Interviewer: The target is a galectin from the hagfish Eptatretus burgeri, with this sequence: MASLLTVPVPSHYFHILLQNLQPGPCPQDSYVKGTVAERFPLASSRQNILKIVLHEGMQDEETPAHITINVYFFGSLAEEADSTIREADLLALTGFQVTNSPSRKKDGHFHLQLELSKEDHSVVFF

The starting design is a 90-residue minibinder: MDFEEVEEKLERAERLAEELKRSFERGYFDEELKDELISAMYDVAEESGDKEFEKPVMTHYAARNYPPAEKVEFLERIVENLWRLFEASQ

A model of the two together, with the target as the first chain:
Amino acid sequence: MASLLTVPVPSHYFHILLQNLQPGPCPQDSYVKGTVAERFPLASSRQNILKIVLHEGMQDEETPAHITINVYFFGSLAEEADSTIREADLLALTGFQVTNSPSRKKDGHFHLQLELSKEDHSVVFF
Amino acid sequence: MDFEEVEEKLERAERLAEELKRSFERGYFDEELKDELISAMYDVAEESGDKEFEKPVMTHYAARNYPPAEKVEFLERIVENLWRLFEASQ
């Protein structure tokens, strides 16, 4: 089943702001969105692992806030994402797991991170 | 790269790996010590300013379901790989 799609996220899906994420599975019919601020080199071990950083802007123009979050892709999805995702791409993500970031406060990104895999039926919309 | 700061963080990661190994040899796989070690590995990568240091650190996810003995050995290899990268950078 295709996991990276050049189509809009379905219109009935609910947009979750990063600040409202909770640990655990992505809620049904829900997505986060952001711009790829940074890509890391693909790590290859017993499985492929790709890390990107997503940036979500806030709409408060007087005190604009933004959240950057670490996002990991695993396995064959990591390989596909490595060949497809570019810096500055606007992505919508669904089907992820939310976990605590082991690098929190050290890299200045959000304390939660996203994990995507084909096993979780994660999908990237461009 | 601040070589002195990176080396200090590498030495801390190495000490944590040794503590984890010693705890395991006594029959206890210390999950908190494992988490501290992983965090220390990310500290090395962040201090280096070089994304190539992040690659071996991220492989800890490949070992997340390993039996404790194999996980201890795998994490020790990550620290060794970070030392090799550091030595090559000088």

How does it sit?

Designer: Its third helix lies across the target's strands and neighbouring loops. Binder Met58 and Tyr61 cover a hydrophobic patch of target Ile49, Tyr72 and Phe74, flanked by salt bridges from binder Lys51, Glu54 and Arg64. The second helix meets the target loop from Pro102 to Asp107. All the structures and effects here are computed, with each verdict coming from a model's assessment of the interface rather than a laboratory measurement.

Interviewer: With that design as the reference, the first step changes binder glutamate 54 to arginine and lysine 55 to glycine. What happens?

Designer: Glu54 lies against target Phe40 and pairs with target Lys51, while Lys55 rests on target Pro41. Predicted affinity decreases sharply, and no reliable pose emerges. Arginine may repel the target lysine, and glycine may loosen the helix, but their effects cannot be separated.

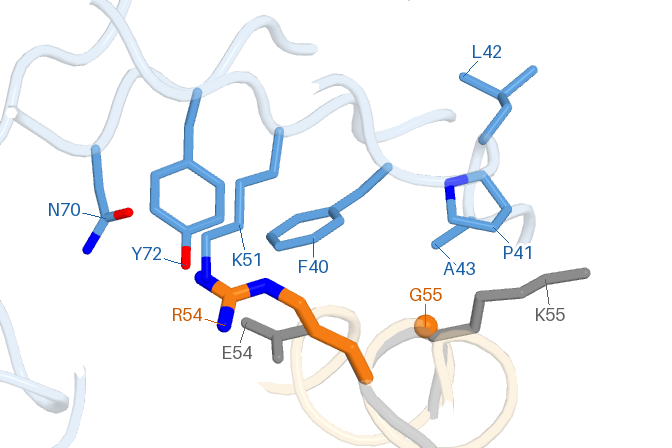
Glutamate 54 to arginine and lysine 55 to glycine, overlaid on the earlier pose, with old side chains gray, new ones orange and target residues, including Phe40, Pro41 and Lys51, blue. Each close-up shows one of several predicted models, with close polar atoms joined by dashes; the text counts only contacts that most of the models share.

Interviewer: What about binder lysine 51 to tyrosine with alanine 62 to asparagine?

Designer: This lysine forms a salt bridge with target Glu38, hydrogen bonds to the Arg39 backbone and lies along Phe40 and Pro41. Ala62 only grazes the target loop around Ser45. The variant is predicted to bind far worse. It cannot be placed with confidence, perhaps because the lysine's interactions are gone, though asparagine could contribute.

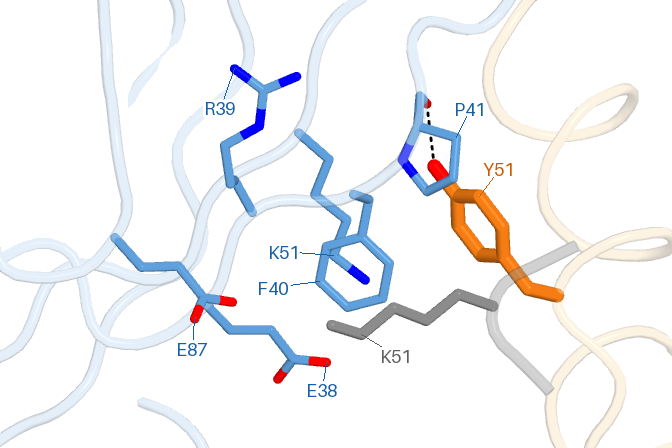
Binder lysine 51 to tyrosine, beside target Glu38, Arg39, Phe40 and Pro41.

Interviewer: And binder lysine 51 to glutamine, alone?

Designer: The same contacts, from target Glu38 to Pro41, are involved. Predicted affinity decreases steeply, leaving no dependable pose. Glutamine can hydrogen bond but is shorter and neutral, which suggests that lysine's charge or reach matters.

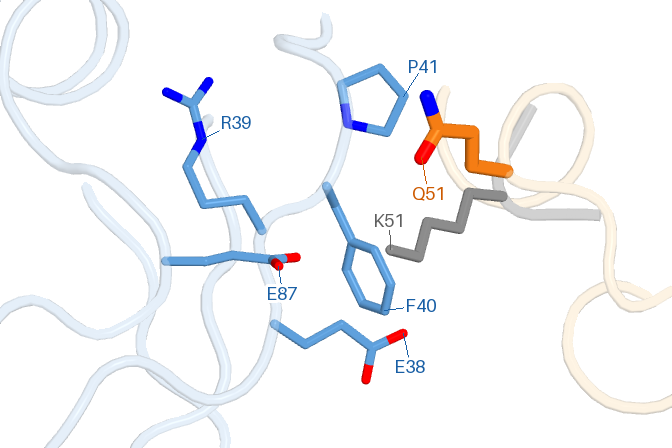
Binder lysine 51 to glutamine, overlaid on the earlier pose near target Glu38, Arg39 and Phe40.

Interviewer: What does tyrosine 66 to phenylalanine do?

Designer: Tyr66, in a binder loop, leans on target Arg46 and hydrogen bonds to it. Predicted affinity increases, and this becomes the reference. Phe66 keeps the ring contact without the bond, while binder Glu46 loses contact with target Lys106. The ring seems sufficient, but the contacts do not explain the gain.

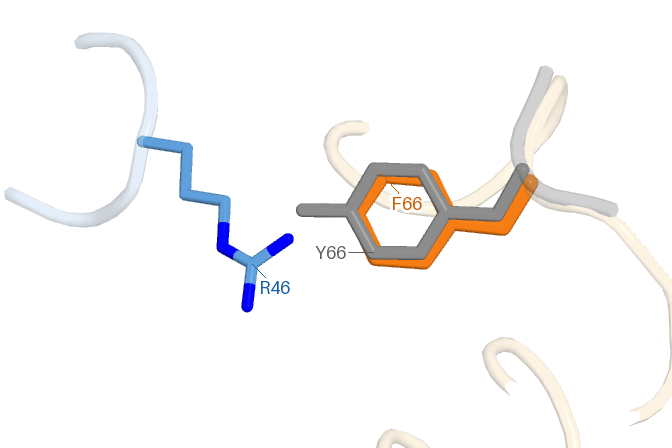
Tyrosine 66 to phenylalanine, beside target Arg46.

Interviewer: How about methionine 58 to leucine?

Designer: Met58 sits mid-interface, among target Ala43, Ile49, Lys51 and Tyr72. This design is predicted to bind much worse. Leucine misses Ile49, binder Tyr42 loses its hydrogen bond to target Tyr72, and binder Arg64 its salt bridge to target Glu115. The shorter, branched side chain may shift how the helix sits in this design.

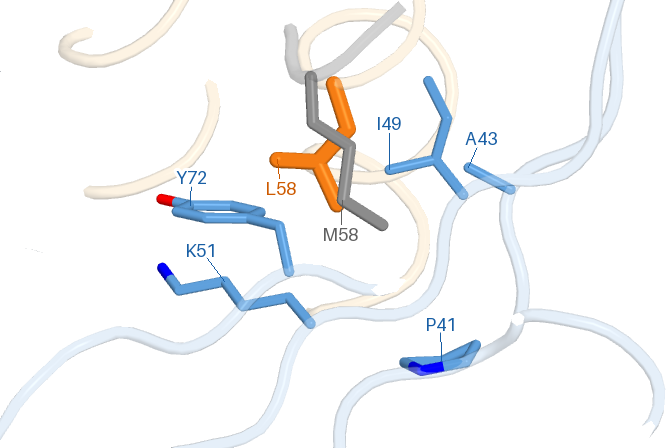
Methionine 58 to leucine, among target Ala43, Ile49, Lys51 and Tyr72.

Interviewer: The next step pairs lysine 55 to leucine with histidine 60 to glutamate. How does it fare?

Designer: In the reference, Lys55 touches target Pro41 and Ala43, and His60 just brushes target Pro102. Predicted affinity decreases greatly. With no trustworthy pose to inspect, neither substitution can be singled out.

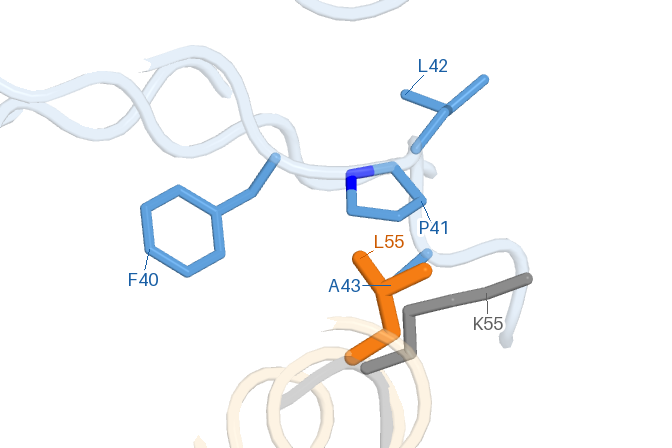
Lysine 55 to leucine, overlaid on the earlier pose near target Pro41 and Ala43.

Interviewer: What about methionine 58 to leucine together with alanine 62 to aspartate?

Designer: Met58 occupies the hydrophobic patch, while Ala62 hardly reaches target Ser45, Gln47 and Ile49. The pair is predicted to bind better, and both substitutions enter the reference. Asp62 hydrogen bonds to target Ser45, Gln47 and the backbone of Arg46, and also rests against that arginine. Leu58 now reaches target Ile49, although binder Tyr42 loses its bond to target Tyr72. Since leucine alone is unfavorable, the aspartate makes the difference, probably by securing a loop rich in hydrogen bond donors.

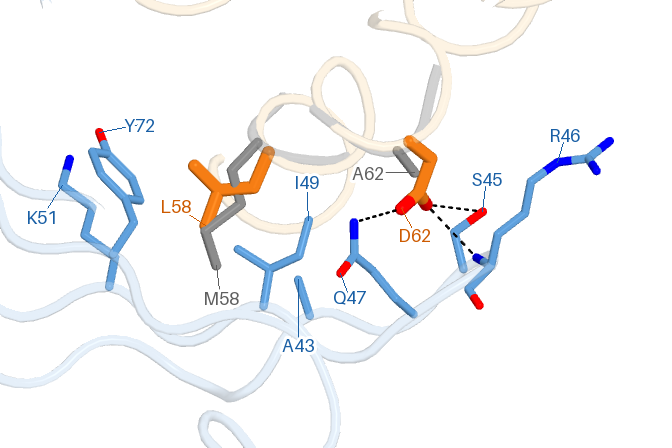
Methionine 58 to leucine and alanine 62 to aspartate, with target Ser45, Arg46, Gln47, Ile49 and Tyr72.

Interviewer: And glutamate 52 to phenylalanine with histidine 60 to methionine?

Designer: Both are peripheral, Glu52 skimming target Pro41 and His60 target Pro102. There is a large decrease in predicted affinity. Each new side chain settles against its proline, and binder Lys55 gains a bond to the target Leu42 backbone. However, binder Lys51 switches its salt bridge from target Glu38 to Glu87. The added contacts may come at the price of disturbing a more valuable one.

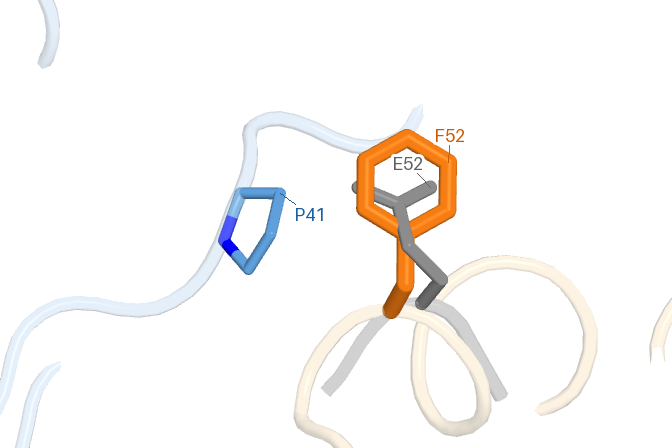
Glutamate 52 to phenylalanine, beside target Pro41.

Interviewer: What happens with glutamate 54 to serine?

Designer: Glu54 still touches target Phe40 and pairs with target Lys51. Predicted affinity increases, so serine joins the reference. It keeps the Phe40 contact but gives up the salt bridge, and binder Arg12 comes near the similarly charged target Lys106. Neither change explains a gain, though a small residue may simply fit more easily beside Phe40.

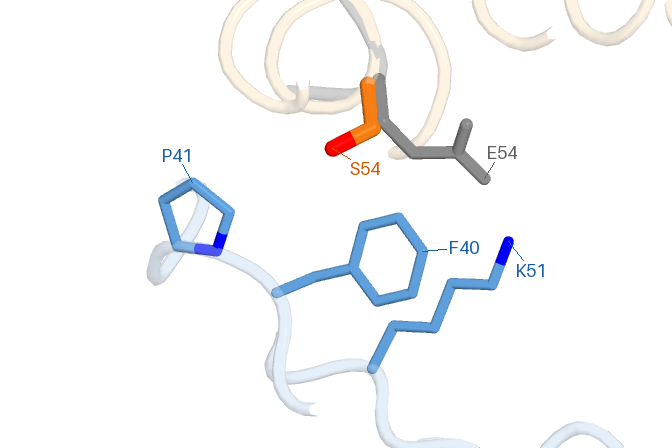
Glutamate 54 to serine, near target Phe40, Pro41 and Lys51.

Interviewer: How about lysine 55 to arginine with tyrosine 61 to phenylalanine?

Designer: Lys55 contacts target Pro41 and Ala43. Tyr61 lies against target Tyr72 and Phe74 and hydrogen bonds to Gln113. The variant is predicted to bind worse. Arg55 trades Ala43 for a bond to the target Leu42 backbone, while Phe61 keeps the aromatic contacts and adds target Ile49 but cannot bond to Gln113. Either loss could be responsible.

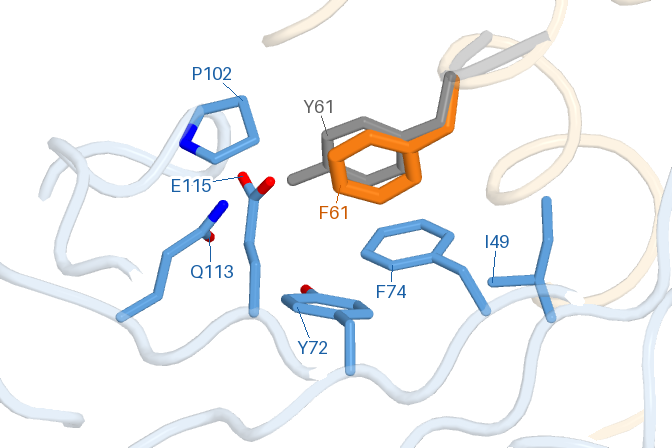
Tyrosine 61 to phenylalanine, with target Ile49, Tyr72, Phe74 and Gln113.

Interviewer: And tyrosine 42 to glutamate with aspartate 62 to tyrosine?

Designer: Tyr42, on the second helix, covers target Pro102 and Ser103, and in this reference it again bonds to target Tyr72. Asp62 holds the target loop from Ser45 to Gln47. Predicted affinity decreases drastically, and the binder's placement becomes uncertain. Removing a ring at one site and crowding a polar loop at the other could both hurt.

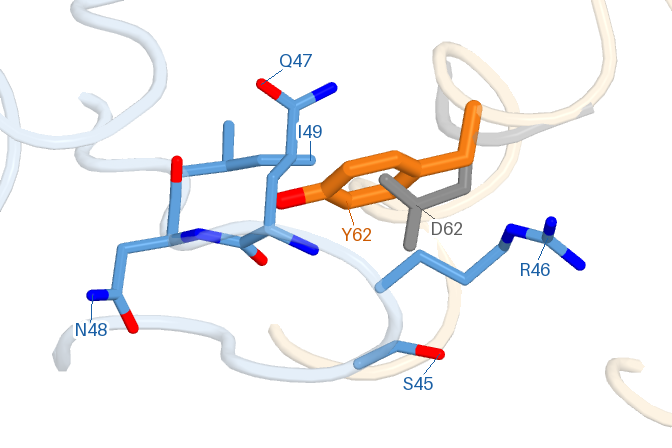
Aspartate 62 to tyrosine, overlaid on the earlier pose near target Ser45, Arg46 and Gln47.

Interviewer: What does binder lysine 51 to glutamate do?

Designer: The lysine still pairs with target Glu38 and bonds to the Arg39 backbone. This variant is predicted to bind far worse, with no convincing pose. Glutamate would put one negative charge near another. Along with glutamine and tyrosine, it points to a need for positive charge here.

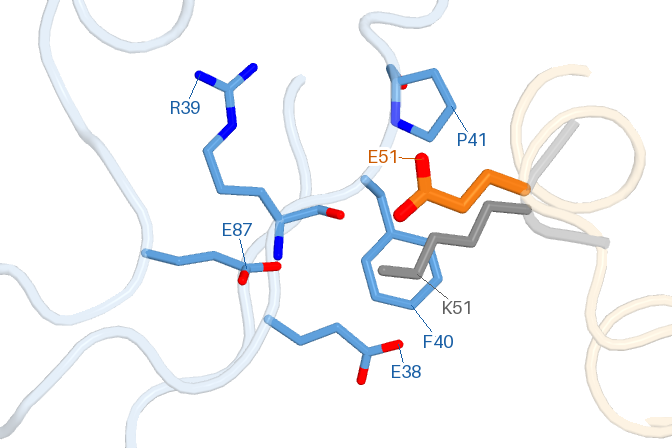
Binder lysine 51 to glutamate, overlaid on the earlier pose near target Glu38, Arg39 and Glu87.

Interviewer: And lysine 55 to glutamate?

Designer: Lys55 spans target Pro41 and Ala43. Here predicted affinity decreases. Glutamate retains only Pro41, so the missing Ala43 contact or the reversed charge may be the cost.

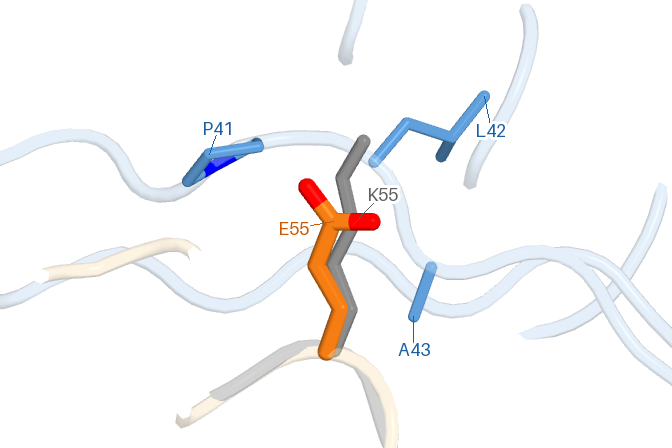
Lysine 55 to glutamate, beside target Pro41, Leu42 and Ala43.

Interviewer: What about aspartate 62 to serine?

Designer: Asp62 bonds to target Ser45, Gln47 and the Arg46 backbone. With serine, the design is predicted to bind worse. Ser62 scarcely meets the loop, suggesting that a short, neutral side chain cannot replace the carboxylate's reach and hydrogen bonding.

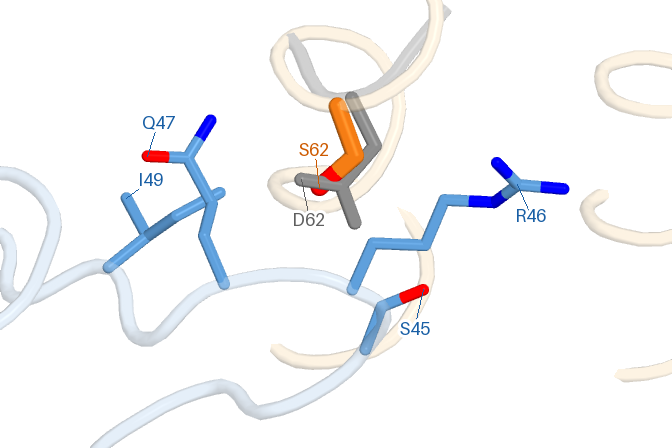
Aspartate 62 to serine, with target Ser45, Arg46, Gln47 and Ile49.

Interviewer: How does arginine 64 to lysine fare?

Designer: Arg64, late in the third helix, forms a salt bridge with target Glu115. The substitution decreases predicted affinity. Lysine keeps the charge but makes no lasting target contact, so arginine's length and broad guanidinium group probably matter.

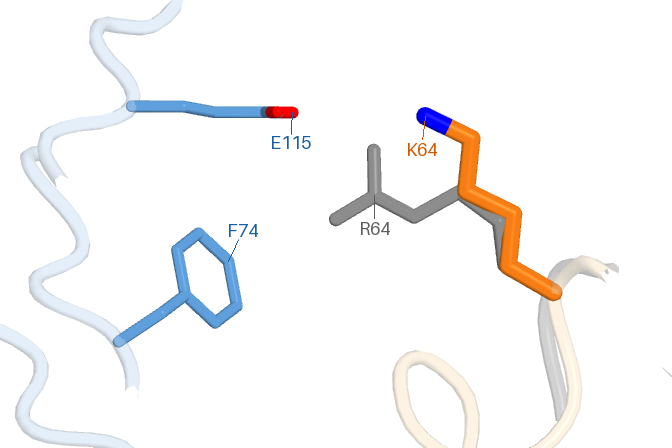
Arginine 64 to lysine, near target Phe74 and Glu115.

Interviewer: And lysine 55 to threonine?

Designer: Again the lysine's partners are target Pro41 and Ala43. Predicted affinity is essentially unchanged, and the reference keeps lysine. Threonine touches only Ala43, the contact that glutamate and arginine both lose. That contact may therefore matter more than positive charge.

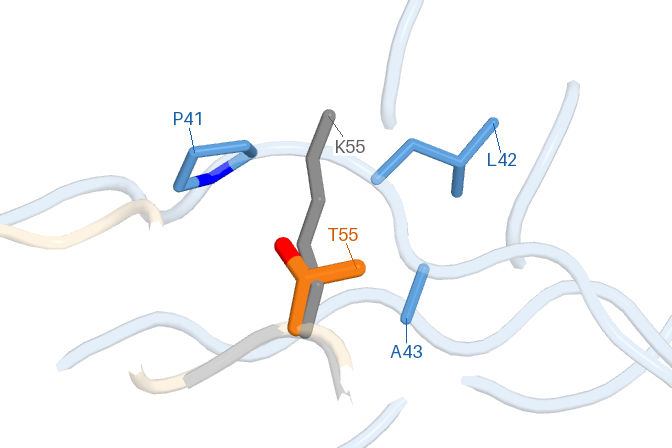
Lysine 55 to threonine, beside target Pro41, Leu42 and Ala43.

Interviewer: Which design is best overall?

Designer: The one combining glutamate 54 to serine, methionine 58 to leucine, alanine 62 to aspartate and tyrosine 66 to phenylalanine. It is predicted to bind far better than the start, with a confidently modelled interface.

Its sequence is: MDFEEVEEKLERAERLAEELKRSFERGYFDEELKDELISAMYDVAEESGDKEFSKPVLTHYDARNFPPAEKVEFLERIVENLWRLFEASQ

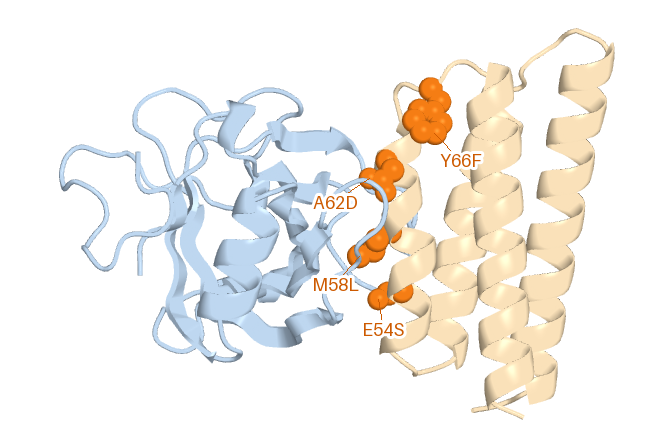
The whole final complex, with the target pale blue, the binder pale orange and side chains that differ from the start as orange spheres.

Interviewer: So what does this target want from a binder?

Designer: The predictions favor a helix with a hydrophobic centre and well-placed charges on either side. Binder Leu58 and Tyr61 cover target Ile49, Tyr72 and Phe74, though leucine is favored only alongside Asp62. The clearest preferences are lysine at binder position 51 for target Glu38, aspartate at 62 for the target's Ser45 to Gln47 loop, and arginine at 64 for target Glu115. A small serine suits binder position 54, and phenylalanine at 66 suits target Arg46. Binder Tyr42 and Tyr61 seem worth keeping, although neither is changed alone, and position 55 accepts lysine or threonine.

On the binder, the predictions argue against neutralizing or reversing the charge at 51, shortening the side chains at 62 or 64, placing glutamate at 55, or adding hydrophobic bulk at 52 and 60 together.